Substitutions in a minibinder against a Roseibium alexandrii tail assembly chaperone E/41/14-like protein

The target was the tail assembly chaperone E/41/14-like protein of Roseibium alexandrii.

Target sequence: MSSNQNQNTAAETTSVDEGAQFSHTLIVPIQKDGGGTISTLTFDEPTIDDMILAEETSTGTNAHVVATLSRSCGITQGDFRKIKARDYNVILRKAGPWLGNG

Starting binder sequence: SERERAEKLFRYVLRMLEFFALEEVRKQYGKEGGPLTPEEEEIAREAYEELAAEFEEAYKRLGLEDDPERLWEAYKRAAKQVRSRVLRKIRERQ

Co-folded model of the target and the binder:
């Protein structure tokens, strides 16, 4: 019965640490490789195993963050890389506390 | 095994320290989302290398090699040092 249907209210009142989830509406929607448009992404707090999998499946500079965040919102890394810098920077700022708040 | 999980997580968090050091230098020079000069990258690298060495020493001393949960908590404490370390390296260069 409990659900995250009130996530918009949480996003209005907190940064990140109170919620296990946030949503972000892309300023520039992206087109999925398999067809369809993504306009809103919902990110769940990564688990330690999500981070381990990100390490196992990423290569190259900063690819581990892309791997982590794409798993967090349930899309492929290829589709996640289509997100424009303006949107990516907002997402990263919101997810930062989950990743160590550096 | 827990040791294997901890070893993989250790590599992940070292990459995260580097990532956040670069992001902090970008913020300090007003280049969020943009390229850094080689000198700016060196600032981030110096800060990152110091933090990584300190974290690796703590990782071994505290027996984190088979405890991913404690490793993650220790990493979060180390990550909070990134900003101050970057600022120190910038100050050293004037």
């Amino acid at each position: 019965m409990s659900s995250n249907q009130n996530q918009n209210t949480a996003a209005e009142t907190t940064s990140v640490d109170e919620g296990a989830q946030f949503s972000h509406t892309l300023i520039v929607p992206i087109q999925k490789d398999g067809g369809g448009t993504i306009s809103t992404l919902t990110f769940d707090e990564p688990t330690i195993d999500d981070m381990i999998l990100a390490e196992e499946t990423s290569t190259g500079t900063n690819a581990h963050v892309v791997a982590t965040l794409s798993r967090s919102c349930g899309i492929t890394q290829g589709d996640f890389r289509k997100i424009k810098a303006r949107d990516y920077n907002v997402i990263l700022r919101k997810a930062g506390p989950w990743l160590g708040n550096g | 095994s827990e040791r294997e999980r901890a070893e993989k997580l250790f590599r992940y968090v070292l990459r995260m320290l580097e990532f956040f050091a670069l992001e902090e230098v970008r913020k300090q020079y007003g280049k969020e989302g943009g390229p850094l000069t080689p000198e700016e990258e060196e600032i981030a690298r110096e800060a990152y290398e110091e933090l990584a060495a300190e974290f690796e020493e703590a990782y071994k001393r505290l027996g984190l090699e088979d405890d991913p949960e404690r490793l993650w908590e220790a990493y979060k404490r180390a990550a909070k040092q990134v900003r101050s370390r970057v600022l120190r390296k910038i100050r050293e260069r004037q």

All structures were predicted, and the binding outcomes were computed from them rather than measured.

Round 1. Leu9Arg + Ala79Pro was predicted to destabilize the complex severely relative to the starting design, which served as the reference. Binder Leu9, in helix 1, had grazed target Ile48, Met51 and Ile52, while Ala79, in helix 3, had rested against target Gly100. The variant could not be placed reliably. A charge beside hydrophobic residues and a proline within a helix were both plausible causes.

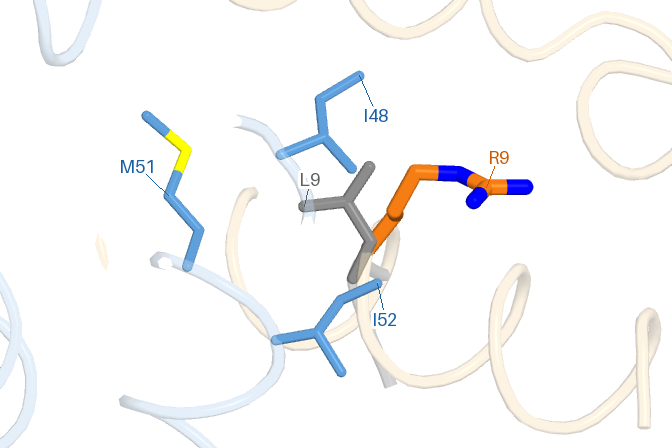
Leu9Arg, overlaid on the reference pose near target Ile48, Met51 and Ile52, with the old side chain gray, the new one orange and target residues blue. Only one of the repeated predictions is pictured each time, with dashes for its possible hydrogen bonds; the text follows the consensus of the predictions, so the two can differ.

Round 2. Glu23Arg + Tyr75Leu was also predicted to be strongly destabilizing, and the reference stood. Binder Glu23 had lain against target Leu92. Tyr75, in helix 3, had covered target Leu99 and Gly100 and hydrogen-bonded to the Leu99 backbone. No dependable pose emerged. Leucine lacks the hydroxyl for that bond, although the charge reversal at position 23 may also have contributed.

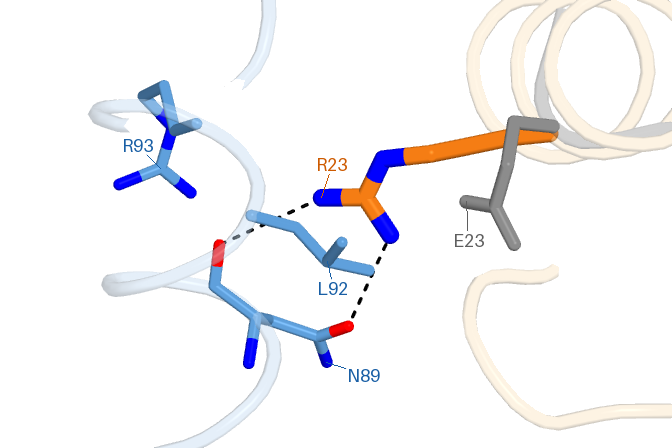
Glu23Arg with target Asn89, Leu92 and Arg93.

Round 3. For Arg5Ala + Arg11Glu, a large destabilization was predicted, and the pair was discarded. The two helix 1 arginines had formed salt bridges, Arg5 with target Asp49 and Arg11 with target Glu55. Both bridges disappeared: Ala5 only brushed target Ile52, and Glu11 lay against Glu55, bringing like charges together. This acidic stretch of the target appeared to favor basic partners.

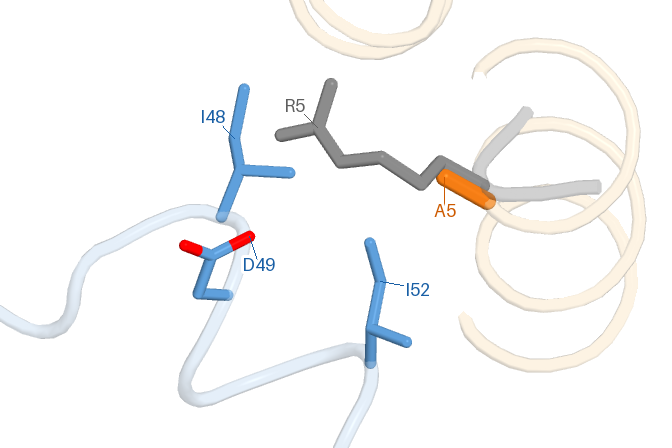
Arg5Ala with target Ile48, Asp49 and Ile52.

Round 4. Arg5Leu + Phe19His was predicted to destabilize the complex markedly and was not kept. Its binding mode was uncertain. Leucine could not reproduce the bridge from binder Arg5 to target Asp49. Histidine put a smaller, more polar ring where Phe19, farther along helix 1, had met target Asn62, Val65 and Leu92, probably a poorer match for the two aliphatic side chains.

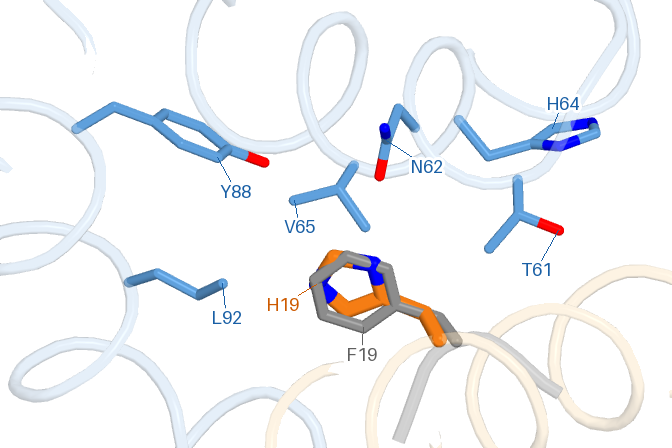
Phe19His with target Thr61, Asn62, Val65 and Leu92.

Round 5. Arg11Leu + Phe19Trp was predicted to leave the complex much less stable, so the reference was retained. Binder Trp19 kept the phenylalanine's partners, reached target Thr61 and hydrogen-bonded to target Asn62, while binder Phe20 gained contact with target Gly100. Leu11 still touched target Glu55 but could not form a salt bridge. That loss may have outweighed the added contacts, or the larger ring may have fitted less well than its contacts suggested.

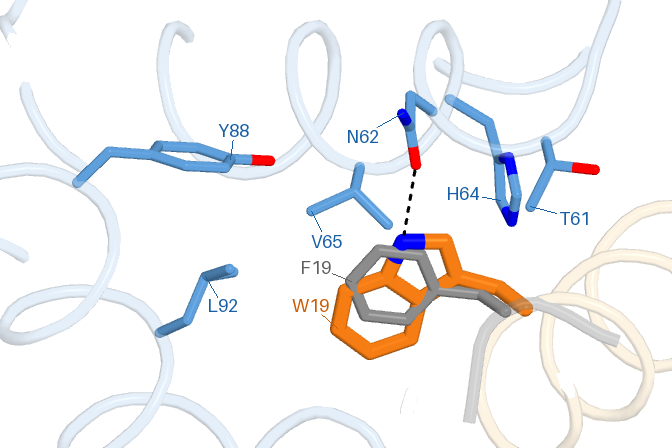
Phe19Trp with target Thr61, Asn62, Val65 and Leu92.

Round 6. Phe20Asn + Trp72Asn was predicted to stabilize the complex and became the reference. Binder Phe20 had leaned on target Leu99, whereas Asn20 hydrogen-bonded to the backbone of Leu99 and Gly100 and lay against Gly100 and Asn101. An amide plausibly suited the backbone groups available where this target helix gives way to a loop. In binder helix 3, Asn72 kept only target Ile48 of the tryptophan's partners, giving up Met51 and Leu99.

Helix 1 contacts also changed. Binder Leu9 settled against target Met51, Arg15 reached target Gly60, and Glu18 hydrogen-bonded to target Thr61, while the packing of binder Arg11, Met16 and Phe19 against target Glu55, His64 and Asn62, respectively, was lost. Removing two bulky rings may have let the binder seat differently, but neither substitution was tested alone.

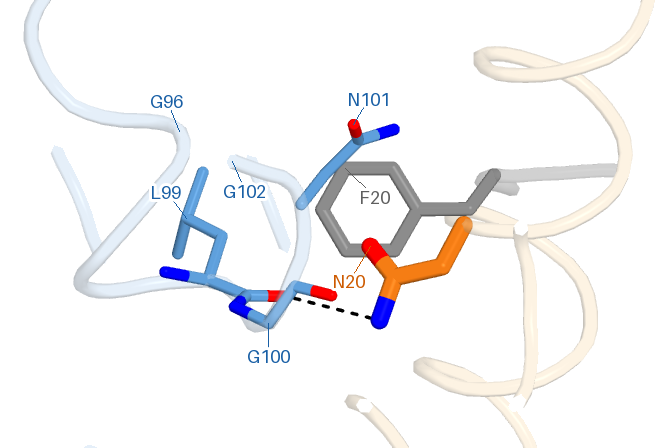
Phe20Asn with target Leu99, Gly100 and Asn101.

Round 7. Against the new reference, Arg11Glu + Glu69Gln was predicted to destabilize the complex substantially and was dropped. Binder Glu11 again faced target Glu55 in place of a salt bridge, and Gln69, in helix 3, loosened its contact with target Ile48. Binder Arg15 took up a bridge to Glu55 but left target Gly60, and the Tyr12 contact with target Ala54 and the Glu18 bond to target Thr61 were lost. The replacement bridge apparently did not compensate.

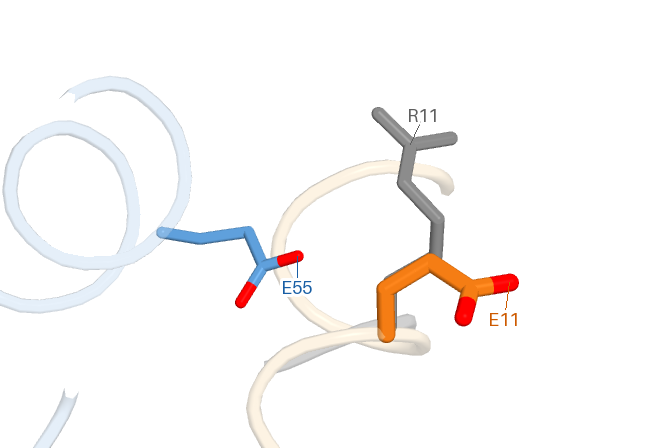
Arg11Glu with target Glu55.

Round 8. Tyr12Met + Glu69Phe + Ala79Leu brought a steep predicted loss of stability and was rejected. Binder Tyr12, in helix 1, had contacted target Met51, Ala54 and His64 and hydrogen-bonded to Thr68. Methionine offered neither its ring nor its hydroxyl. The other substitutions added bulk beside target Ile48 and Gly100, respectively, but with no credible pose, crowding there remained conjecture.

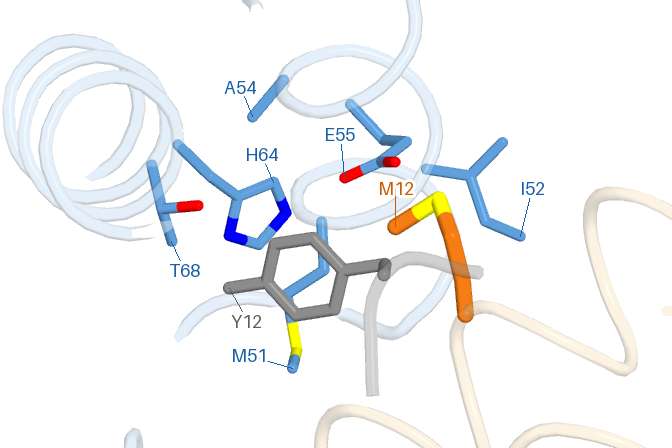
Tyr12Met with target Met51, Ala54, His64 and Thr68.

Round 9. Lys8His + Tyr12Lys + Lys27Leu was predicted to be highly destabilizing, leaving the reference in place. Binder Lys8 had lain along target Ile52 and formed a salt bridge with Glu56, which a shorter, mostly neutral histidine would be unlikely to maintain. Lys12 brought charge into the partly hydrophobic tyrosine site, while binder Lys27 had only skimmed target Asn101 and Gly102. The variant's placement was unresolved.

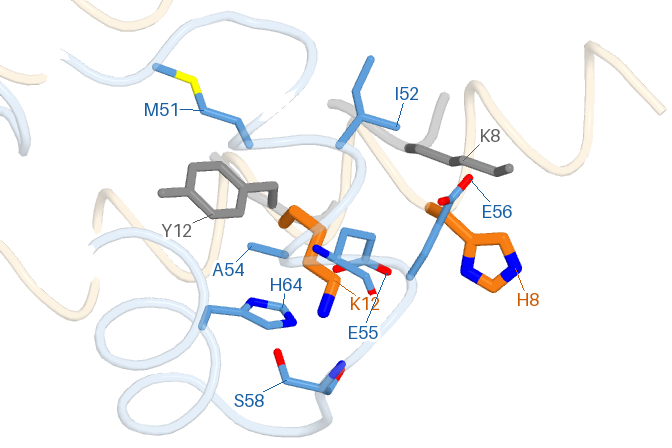
Tyr12Lys and Lys8His, overlaid on the reference pose near target Met51, Ile52, Glu56 and His64.

Round 10. Arg5Tyr + Glu18Asn + Phe19Leu was predicted to destabilize the complex greatly and was set aside. No trustworthy pose was obtained. Tyrosine removed the charge that had paired with target Asp49, asparagine shortened the side chain that had bonded to target Thr61, and leucine offered less surface to target Thr61, Val65 and Leu92. Any of these could have mattered.

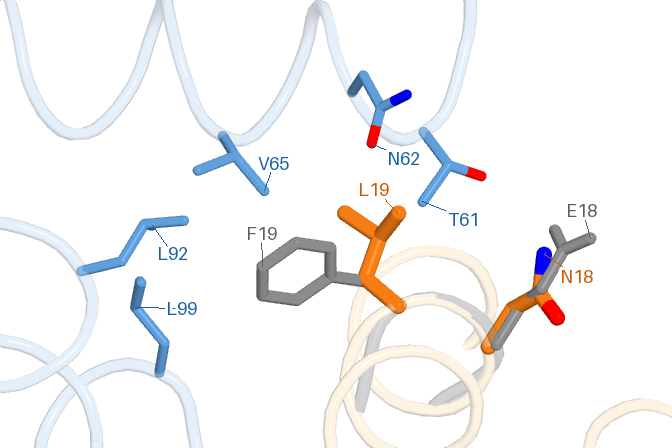
Phe19Leu and Glu18Asn, overlaid on the reference pose near target Thr61, Val65 and Leu92.

Round 11. With Glu23Asp + Glu69Arg, the predicted destabilization was again large, and the reference held. Binder Glu23 had been at the fringe of target Leu92 and Asn101, and Glu69 had rested on target Ile48. Neither replacement made a persistent contact. Binder Arg15 and Asn20 also lost their packing against target Gly60 and Gly100, respectively, and binder loop residue Glu32 lost its salt bridge to target Arg93. The local changes did not readily explain this wider loosening.

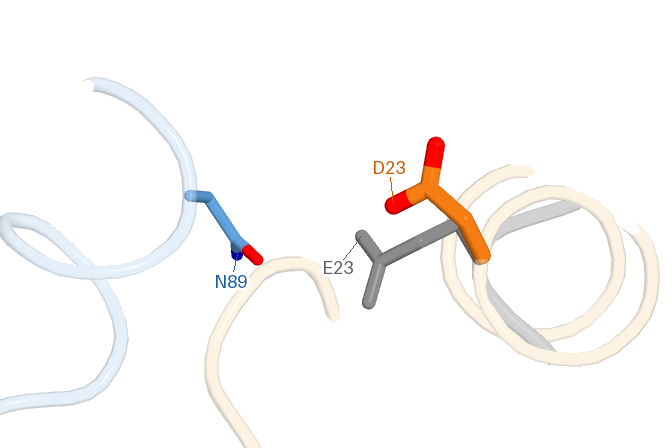
Glu23Asp near target Asn89, with the earlier binder overlaid on the new pose.

Round 12. Arg11Leu + Asn20Asp was predicted to destabilize the complex sharply and was not adopted. The variant lacked a reliable pose. Leucine again ruled out the bridge to target Glu55. Aspartate matched binder Asn20 in size but could not donate a side-chain hydrogen bond, a likely drawback beside the backbone carbonyls of target Leu99 and Gly100.

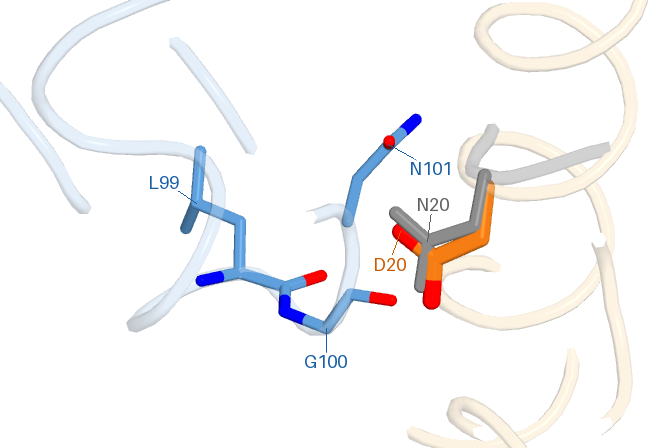
Asn20Asp, overlaid on the reference pose near target Leu99, Gly100 and Asn101.

Round 13. Asn20Gln + Glu69Arg was predicted to yield a far less stable complex and was discarded. Glutamine preserved the amide at binder position 20, but its extra methylene may have misaligned it with the backbone of target Leu99 and Gly100. The pose was uncertain, and the arginine introduced beside target Ile48 could equally have been responsible.

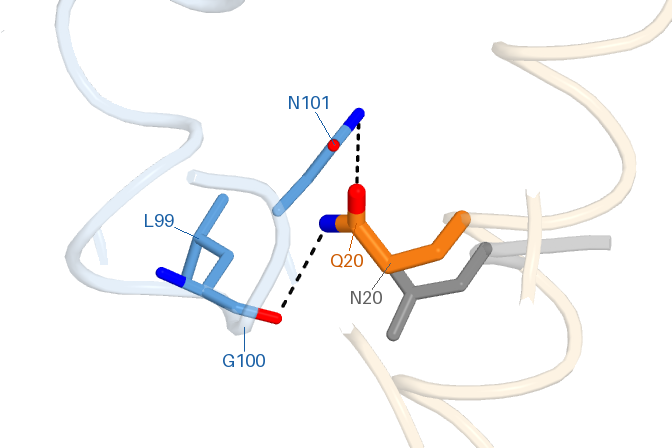
Asn20Gln with target Leu99, Gly100 and Asn101.

Round 14. Glu18Gln + Asn20Gln was likewise predicted to be severely destabilizing, with no clear binding mode, and the reference remained. Neutralizing binder Glu18 may have weakened its hydrogen bond to target Thr61. The recurrence of this outcome with Gln20 suggested that side-chain length mattered near target Leu99, without proving it.

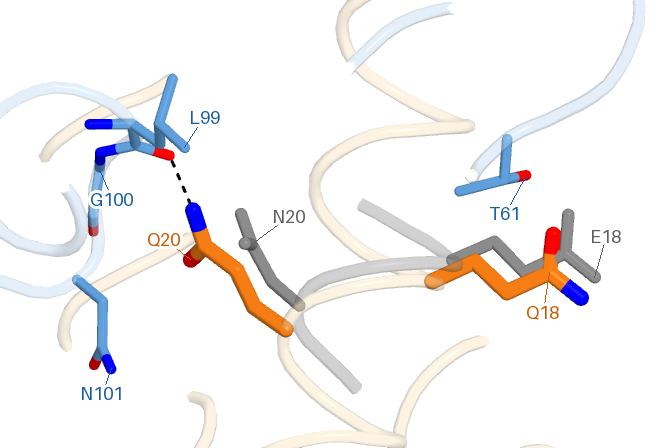
Asn20Gln and Glu18Gln with target Thr61, Leu99, Gly100 and Asn101.

Round 15. Tyr12Lys + Phe19Leu was predicted to destabilize the complex heavily and was rejected. It removed both helix 1 rings that had covered the target surface from Met51 and His64 to Val65 and Leu92, along with the hydroxyl bonded to target Thr68. The binder could not be positioned with confidence, consistent with a role for aromatic packing there.

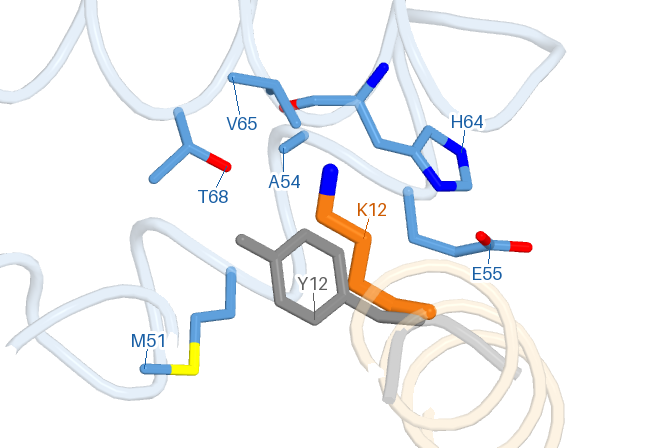
Tyr12Lys, overlaid on the reference pose near target Met51, Ala54, His64 and Thr68.

Round 16. For Leu9Ile + Phe19Leu + Glu23Arg, the prediction was another major destabilization, and the reference was unchanged. No convincing pose was found. The β-branched Ile9 may have fitted less well against target Met51, Leu19 again reduced the surface offered to target Val65 and Leu92, and Arg23 reversed a charge at the interface edge.

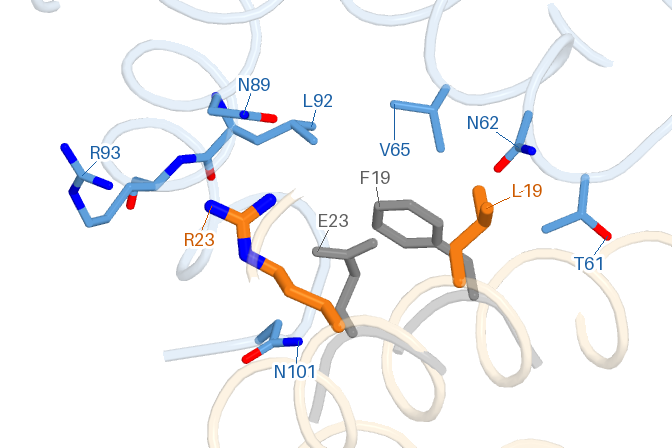
Phe19Leu and Glu23Arg, overlaid on the reference pose near target Val65, Leu92, Arg93 and Asn101.

Round 17. Arg15Tyr + Glu24Leu was predicted to destabilize the complex considerably and was not retained. Binder Arg15 had lain against target Gly60, Thr61 and His64, but Tyr15 found no lasting partner. The binder shifted: position 24, formerly just within reach of target Asn101, now grazed target Glu56 and Thr57, and binder Phe19 left target Leu92. A rigid ring at position 15 may have been hard to accommodate, although Leu24 could also have favored the move.

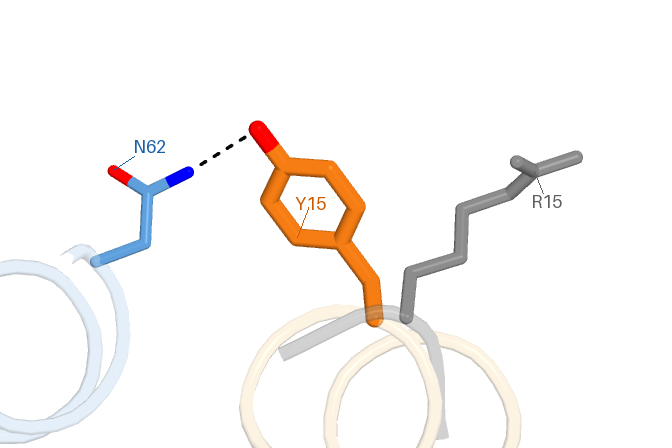
Arg15Tyr near target Asn62, with the earlier binder overlaid on the new pose.

Round 18. Arg15Ala + Glu23Gln + Lys76Phe was predicted to stabilize the complex and was carried forward as the reference. Binder Lys76, in helix 3, had made no persistent contact, whereas Phe76 packed against target Trp98 and Gly100. Ala15 kept only target Thr61 of the arginine's partners, and Gln23 stayed marginal to target Leu92 and Asn101. Binder Lys8 and Arg11 gained packing against target Glu55, while Met16 lost target Leu99. The new aromatic contact offered a plausible explanation, but the three contributions were not separated.

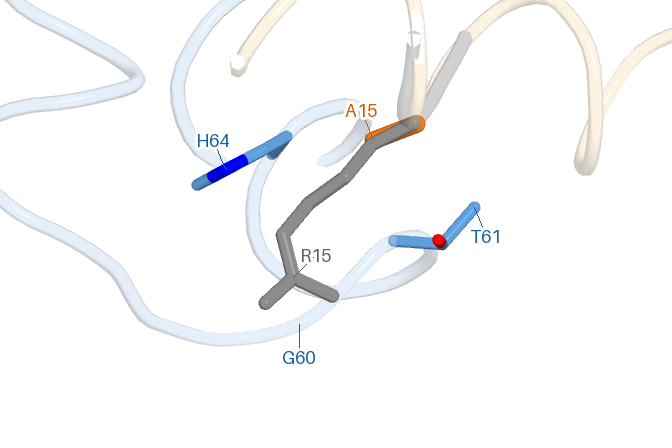
Arg15Ala with target Gly60, Thr61 and His64.

Round 19. Tyr12Ser + Arg93His was predicted to destabilize the complex, so the round 18 reference was kept. Binder Ser12 still touched target Met51 and Glu55 but lost Ala54, and it hydrogen-bonded to His64 instead of Thr68. Binder Leu9 gained target Ile48 and Ile52, and Ala15 moved from target Thr61 to His64, while Lys8 and Met16 lost target Glu55 and Val65, respectively. Binder position 93 had no steady contact before or after, making the missing tyrosine the likelier cause.

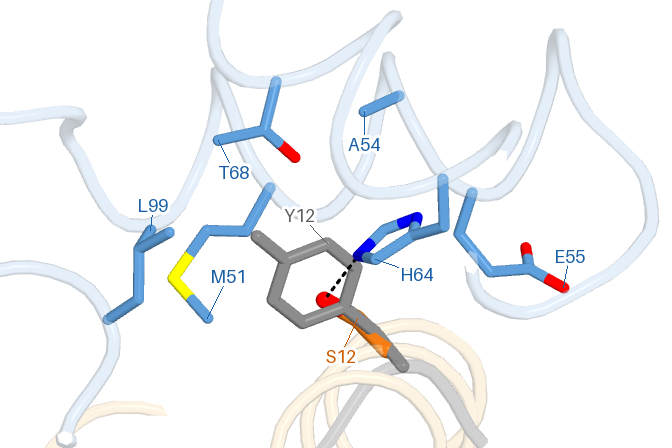
Tyr12Ser with target Met51, Glu55, His64 and Thr68.

The best design overall came from round 18 and carried Arg15Ala + Phe20Asn + Glu23Gln + Trp72Asn + Lys76Phe. It was predicted to form a far more stable complex than the starting design, with a confidently modelled interface.

Final binder sequence: SERERAEKLFRYVLAMLEFNALQEVRKQYGKEGGPLTPEEEEIAREAYEELAAEFEEAYKRLGLEDDPERLNEAYFRAAKQVRSRVLRKIRERQ

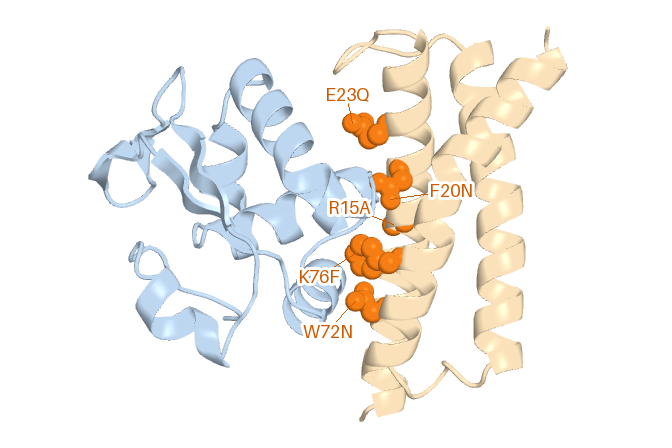
The final complex, with the target pale blue, the binder pale orange and side chains differing from the start shown as orange spheres.

Taken together, the predictions favored basic side chains at binder positions 5, 8 and 11, facing target Asp49, Glu56 and Glu55, respectively. They also favored two rings on helix 1: Tyr12, spanning target Met51 to His64 and bonding to Thr68, and Phe19, against target Thr61, Val65 and Leu92. Binder Leu9 and Met16 added hydrophobic contact, while Glu18 and Glu32 paired with target Thr61 and Arg93.

Around target Trp98 to Asn101, the preferred arrangement combined backbone hydrogen bonds from binder Asn20 and Tyr75 with packing by Phe76 and the small Ala79. Large side chains were not needed at binder positions 15 and 72, and Glu69 was retained beside target Ile48.

The predictions argued against removing the helix 1 charges that paired with the target, replacing Tyr12 or Phe19, placing proline in helix 3, and even the conservative exchange of Asn20 for aspartate or glutamine. Because every round combined substitutions, these preferences for individual positions remained inferences.